Tuning a minibinder against a Hyphomonadaceae thioesterase domain

The starting design is an 81-residue minibinder that lays a strand and a helix against its target, a thioesterase domain-containing protein from Hyphomonadaceae. All structures and binding effects described here are computed, not measured.

Target sequence: MTNLTDLTVPLSQLSFDCNDTARTLAASGDTIQIGGLLQAVIRRHAAAELEDGEPLTVSVTFDVSAAAAPGDEVVFQSRIDRRTRTLIFASGIAAQAGNHLLKATVVFRIA

Starting binder: ENLTIRTINLSKYIELARRVDPELGEYAERQVESLPPDETEFSEFRPSDLPDGLYALAIRFADGRTRIFLIRFDDDDDDDD

This is the structural model for those sequences.
Amino acid sequence: MTNLTDLTVPLSQLSFDCNDTARTLAASGDTIQIGGLLQAVIRRHAAAELEDGEPLTVSVTFDVSAAAAPGDEVVFQSRIDRRTRTLIFASGIAAQAGNHLLKATVVFRIA
Amino acid sequence: ENLTIRTINLSKYIELARRVDPELGEYAERQVESLPPDETEFSEFRPSDLPDGLYALAIRFADGRTRIFLIRFDDDDDDDD
Repeated sequence: MTNLTDLTVPLSQLSFDCNDTARTLAASGDTIQIGGLLQAVIRRHAAAELEDGEPLTVSVTFDVSAAAAPGDEVVFQSRIDRRTRTLIFASGIAAQAGNHLLKATVVFRIA
Repeated sequence: ENLTIRTINLSKYIELARRVDPELGEYAERQVESLPPDETEFSEFRPSDLPDGLYALAIRFADGRTRIFLIRFDDDDDDDD
């Protein structure tokens, strides 16, 4: 069964400052790629909140505001918004030189 | 595995979210309540005809922004082989 985060973007393109902040220097300007990277950042953050188990993506919402300029750095920031017994609600943004590109809100089932 | 992406409307998105988890349903309702009235919807399946898969709704706002909802639905009574 395919997880939504398996819309495969290599984490090797990301440099992590900490659990909630990452960046990439290889931005293509492709909104799908940027969205995939943002999802991966959010999922990694959610996984760090769990002692056991793995977050399984059940829902994603994207808010697309602007296109990325190719070749420039994109900064990703994530947060854990809410945790219940069965779900994690998390979100993140992608920005480029302070310009908001897109937001993702992801809901994970705790497995 | 091959997952088919299906286009749905706002009320189906809420229905699917509720069937996945009641708390996800509450979240989906709040997301829809925040939408301006100029969204676009497409027709979709009846509840009894929802196969497993990915469901998507894209809404284009008047100012050019786009919101995309994605939800994975697995049938609760799936005794299928």

The binder's third strand pairs with a target strand: binder T66, I68, L70 and R72 form backbone hydrogen bonds with target V64, F62, V60 and V58, respectively. The binder's second helix rests L24 and Y27 on the target's sheet, while binder V20, D21 and E23 make polar contacts nearby. Each variant is built from, and compared with, the best design so far, called the parent sequence.

1. What does L3V/F69W do, given that binder L3 lies in a loop with no steady target contact and F69, on the third strand, rests against target T61? Prediction: Binding is weaker. No reliable pose emerges, so new contacts are unknown. Tryptophan may be too bulky here, but its effect cannot be separated from that of L3V.

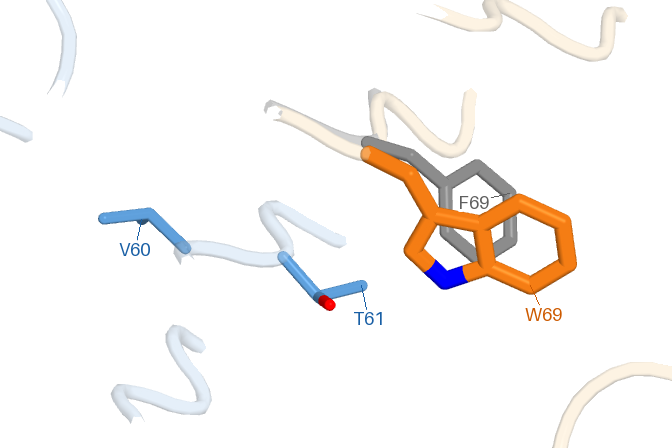
F69W beside target V60 and T61, with the old side chain in gray, the new one in orange and target residues in blue. The close-ups each come from a single predicted structure, whose polar contacts are dashed; some don't hold up in repeat predictions, and the text doesn't count them.

2. Binder R67 lies against target T61 and D63, forming a salt bridge with the latter, and binder I68 pairs with the backbone of target F62. How does R67F/I68V fare? Prediction: Affinity falls, and the binder cannot be placed with confidence. Phenylalanine cannot form a salt bridge, a plausible cause, although the smaller valine may contribute.

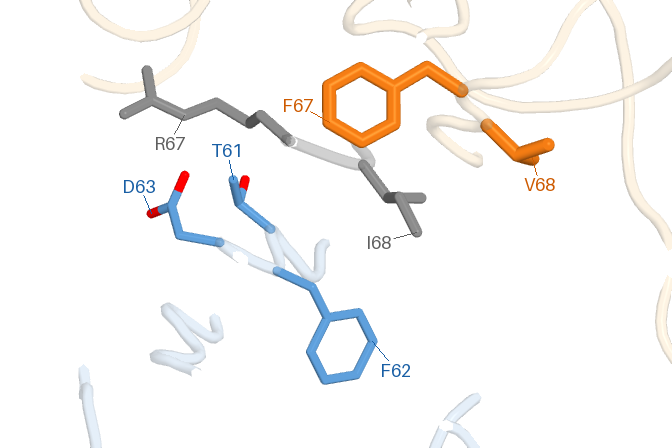
R67F/I68V overlaid on the parent's pose, with target T61, F62 and D63.

3. What follows from Y13M/I71V, where Y13 on the binder's first helix grazes target S59 and T61, and I71 on its third strand grazes target V58 and S59? Prediction: The pair is expected to reduce affinity. The pose is uncertain, and such light contacts explain little. These residues may instead support the binder's own fold.

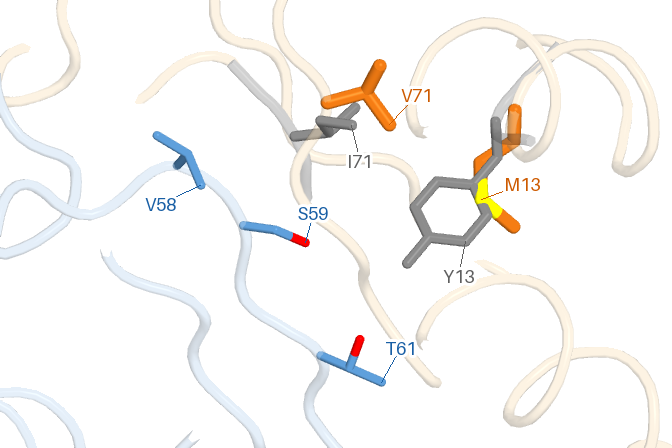
Y13M/I71V overlaid on the parent's pose, with target V58, S59 and T61.

4. Binder D49 sits in a loop without steady target contact, while R72, on the third strand, pairs with the backbone of target V58. What happens with D49E/R72F? Prediction: Affinity rises sharply, and this variant becomes the parent sequence. F72 keeps the backbone bond and packs against target T57 and V58, while E49 still has no steady contact. Binder L24 gains contact with target V58, and binder L54 loses contact with target L4. The ring covering nonpolar surface is the likeliest reason, though neither mutation is tested alone.

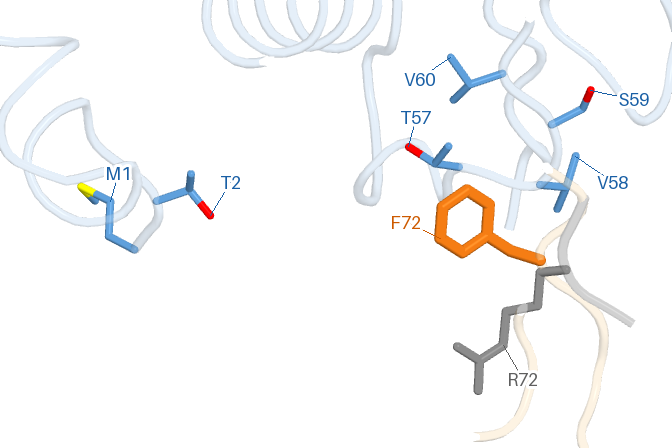
R72F with target M1, T2 and T57 through V60.

5. Binder loop residue D21 hydrogen-bonds to target T86 and touches L87. Binder L70 makes backbone bonds to target S59 and V60 and nestles against V60 and F62. How does the interface respond to D21R/L70A? Prediction: The modelled interface deteriorates badly, leaving no dependable pose. Alanine removes most of a hydrophobic side chain and arginine reverses a charge, so either could be responsible.

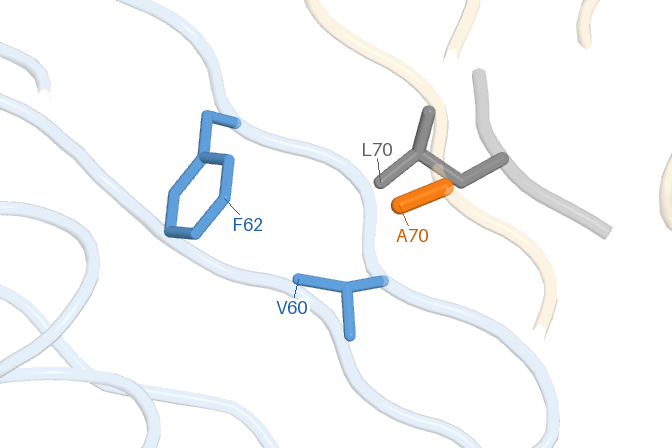
L70A beside target V60 and F62.

6. What about D21L/F72N, which changes the binder aspartate next to target T86 and L87 and the ring lying on target T57 and V58? Prediction: Binding is much weaker, and the binder's placement is unresolved. Leucine has no hydrogen-bonding side chain, and asparagine offers little nonpolar surface, so both sites may suffer.

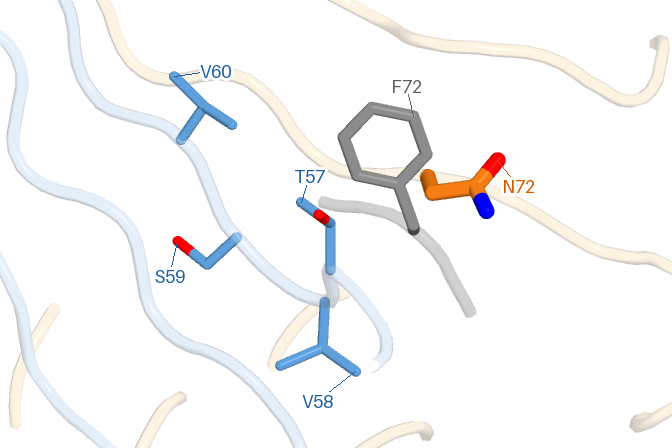
F72N overlaid on the parent's pose, with target T57 through V60.

7. Binder I68 pairs with target F62, and its neighbour F69 covers target T61. Where does I68V/F69Q lead? Prediction: Affinity falls steeply, with no trustworthy structure to inspect. Valine can still make backbone bonds, so polar glutamine may be the greater problem, perhaps covering the threonine's methyl group poorly. A cost from I68V remains possible.

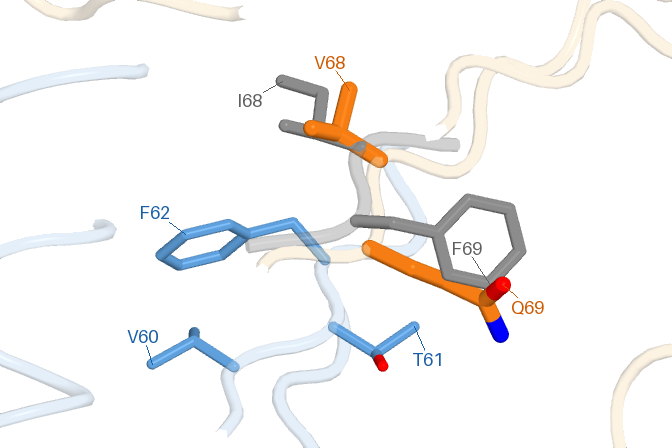
I68V/F69Q with target V60, T61 and F62.

8. How does R67Q/L70S perform, replacing the binder arginine that bridges to target D63 and the leucine that lies on target V60 and F62? Prediction: These mutations are expected to reduce affinity greatly. No convincing pose is found. Glutamine lacks the charge that complements aspartate, and small, polar serine probably suits the hydrophobic patch poorly.

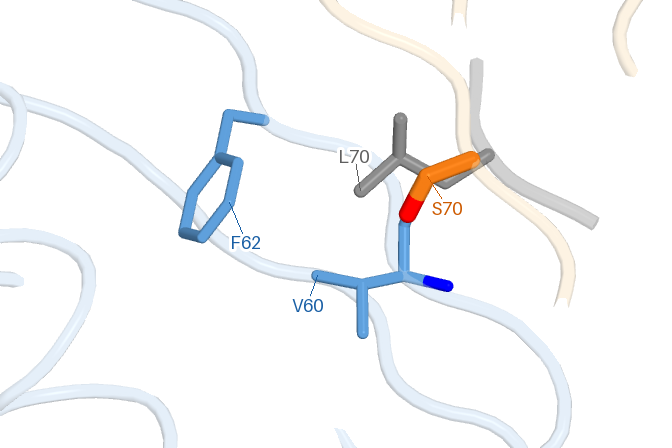
L70S beside target V60 and F62.

9. On the binder's third strand, R65 only brushes target V64 and S65, while F69 sits against target T61. What comes of R65Q/F69Q? Prediction: Binding is far weaker, and the pose is in doubt. F69Q now appears in two large losses, suggesting a preference for a nonpolar side chain, though each includes another mutation.

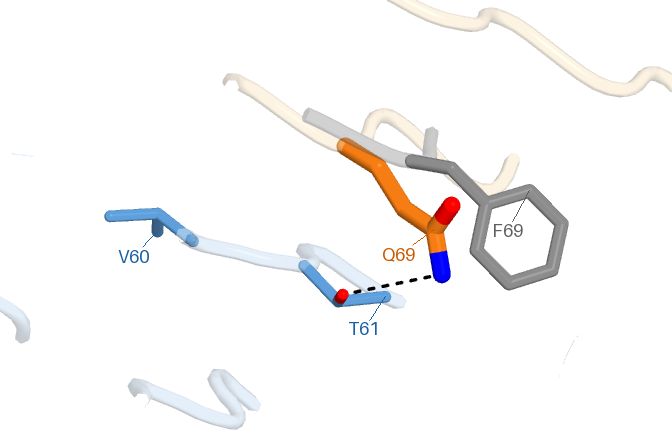
F69Q beside target V60 and T61.

10. What is the effect of R67W/F72L, given that binder R67 contacts target T61 and D63 and binder F72 covers target T57 and V58? Prediction: The modelled interface deteriorates severely, and new contacts cannot be assigned. Tryptophan gives up the salt bridge, and leucine, though hydrophobic, may not reproduce the packing of a flat ring.

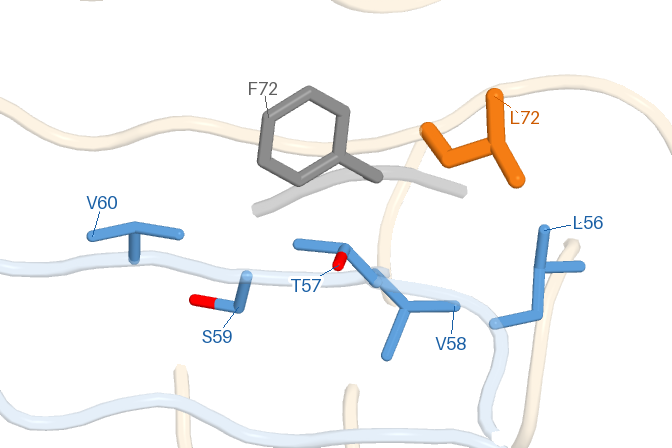
F72L with target L56 through V60.

11. In the parent sequence, Y27 on the second helix leans on target F89 and V107, and binder L70 on target V60 and F62. How does Y27T/L70V compare? Prediction: Affinity drops a long way, and no clear pose remains. Both side chains shrink, which probably loosens hydrophobic packing. Threonine is also less favorable in a helix.

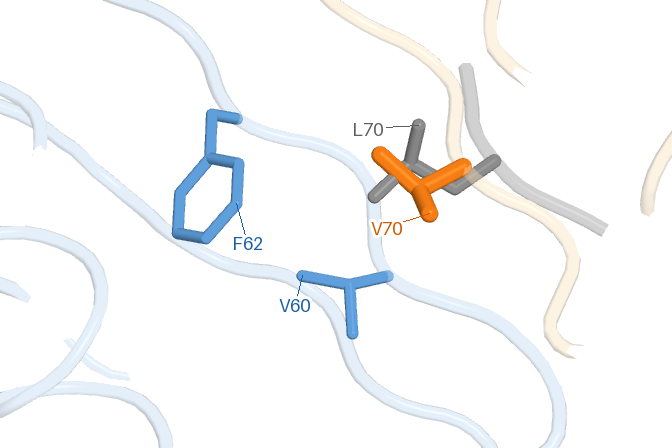
L70V beside target V60 and F62.

12. What does R65E/L70I bring, with binder R65 lightly touching target V64 and S65, and binder L70 seated on target V60 and F62? Prediction: Binding is much weaker, with no reliable placement. Glutamate could be repelled by nearby target D63, or isoleucine's branching could fit poorly. This variant alone cannot distinguish the two.

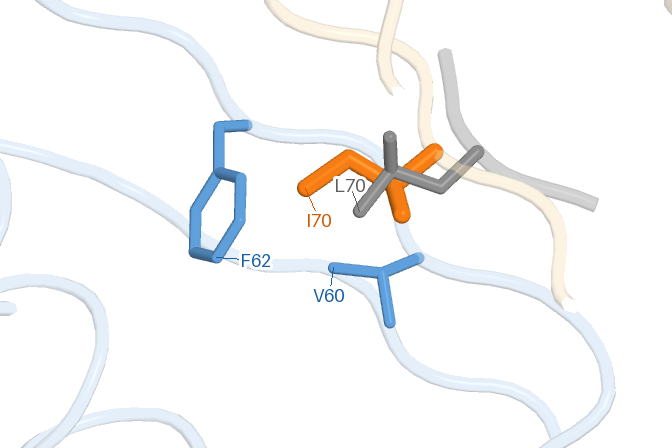
L70I from R65E/L70I overlaid on the parent's pose, with target V60 and F62.

13. Binder T66 pairs with the backbone of target V64. What if the same leucine over target V60 and F62 changes along with it, in T66A/L70I? Prediction: Affinity is essentially unchanged, and the parent sequence stays. A66 keeps its backbone bond. I70 still pairs with target V60 and packs against V60 and F62, though it lacks the bond to S59. Isoleucine thus seems tolerable, which points toward R65E as the main problem in the previous variant.

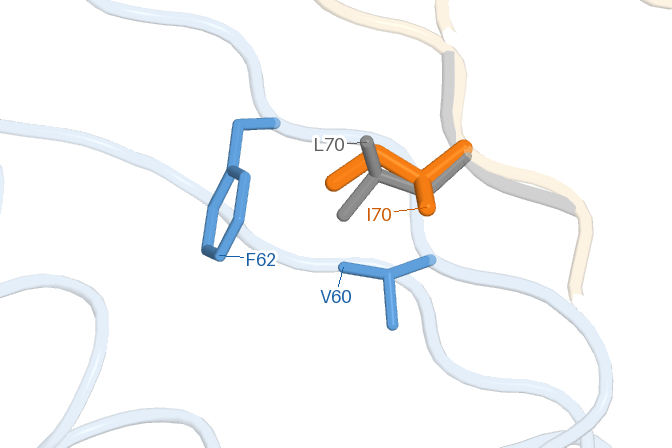
L70I from T66A/L70I beside target V60 and F62.

14. L24 on the binder's second helix fits against target V58, S59 and V107, whereas binder loop residue D74 has no steady contact. How does L24Q/D74E turn out? Prediction: A large fall in affinity is expected, and the binder finds no settled pose. A polar amide in a largely nonpolar site is a likelier cause than the conservative loop change.

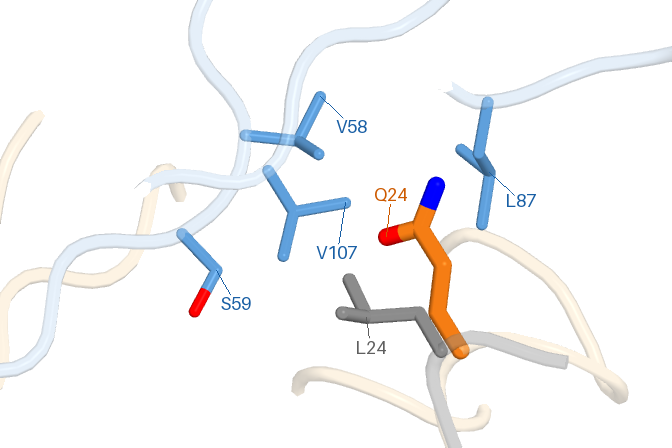
L24Q overlaid on the parent's pose, with target V58, S59, L87 and V107.

15. What happens when F69S/F72Y alters the binder rings that rest on target T61 and on target T57 and V58, respectively? Prediction: Binding is far weaker. S69 hydrogen-bonds to target T61. Y72 keeps its backbone bond and its packing with target V58, but touches T5 in place of T57. Binder L24 and L70 lose their packing against target V58 and V60, respectively. The new hydrogen bond apparently cannot repay the lost hydrophobic contact.

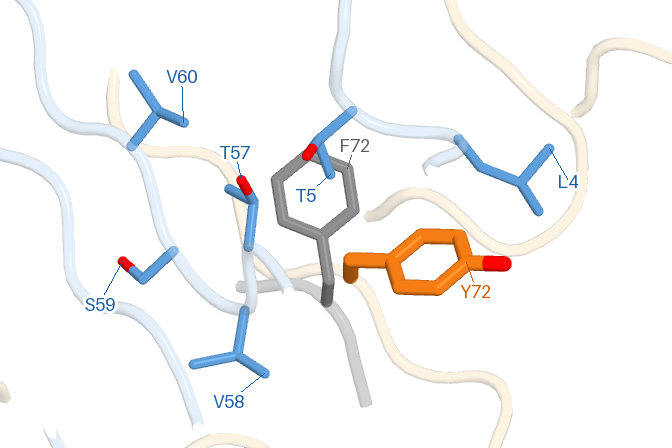
F72Y with target L4, T5 and T57 through V60.

16. S43 on the binder's first strand has no steady target contact, and binder F69 lies on target T61. What does S43Y/F69M do? Prediction: The pair is expected to enhance affinity, and it becomes the parent sequence. Y43 has no steady contact either, M69 only skims target V60 and T61, and binder P51 gains contact with target T5. These contacts do not clearly explain the gain. Flexible, nonpolar methionine may let the binder settle differently, but neither mutation can be credited alone.

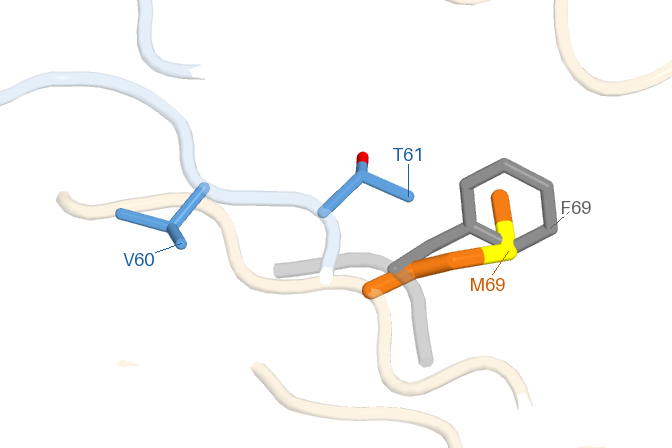
F69M beside target V60 and T61.

The best design overall carries S43Y/D49E/F69M/R72F. Its interface is modelled with confidence, and its predicted binding is far stronger than that of the starting design.

Final binder: ENLTIRTINLSKYIELARRVDPELGEYAERQVESLPPDETEFYEFRPSELPDGLYALAIRFADGRTRIMLIFFDDDDDDDD

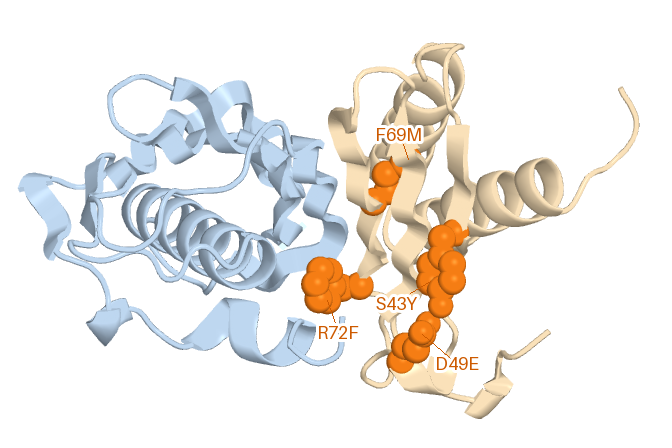
The final complex, with the target in pale blue, the binder in pale orange and side chains that differ from the start as orange spheres.

The predictions favor a binder whose positions 66, 68, 70 and 72 pair with the target backbone from V64 to V58. They favor phenylalanine at binder 72, over target T57 and V58, and a leucine-sized hydrophobe at binder 70, which in the final design meets target L4 and V60 while binder I68 covers target F62. Arginine at binder 67 complements target D63. Binder 69 appears to suit methionine or phenylalanine, and binder 66 seems to accept alanine. Beside the strand, the favored designs keep hydrophobic binder L24 and Y27 over target V58, V107 and F89, with acidic binder D21 and E23 engaging target T86, T84 and R82.

Because every variant carries two mutations, the cautions are inferences. The predictions argue against smaller side chains at binder 27 or 70, polar ones at 24 or 69, tryptophan at 69, and removing or reversing the charges at 21, 65 and 67. At binder 72, they give no support for replacing phenylalanine, even with leucine or tyrosine.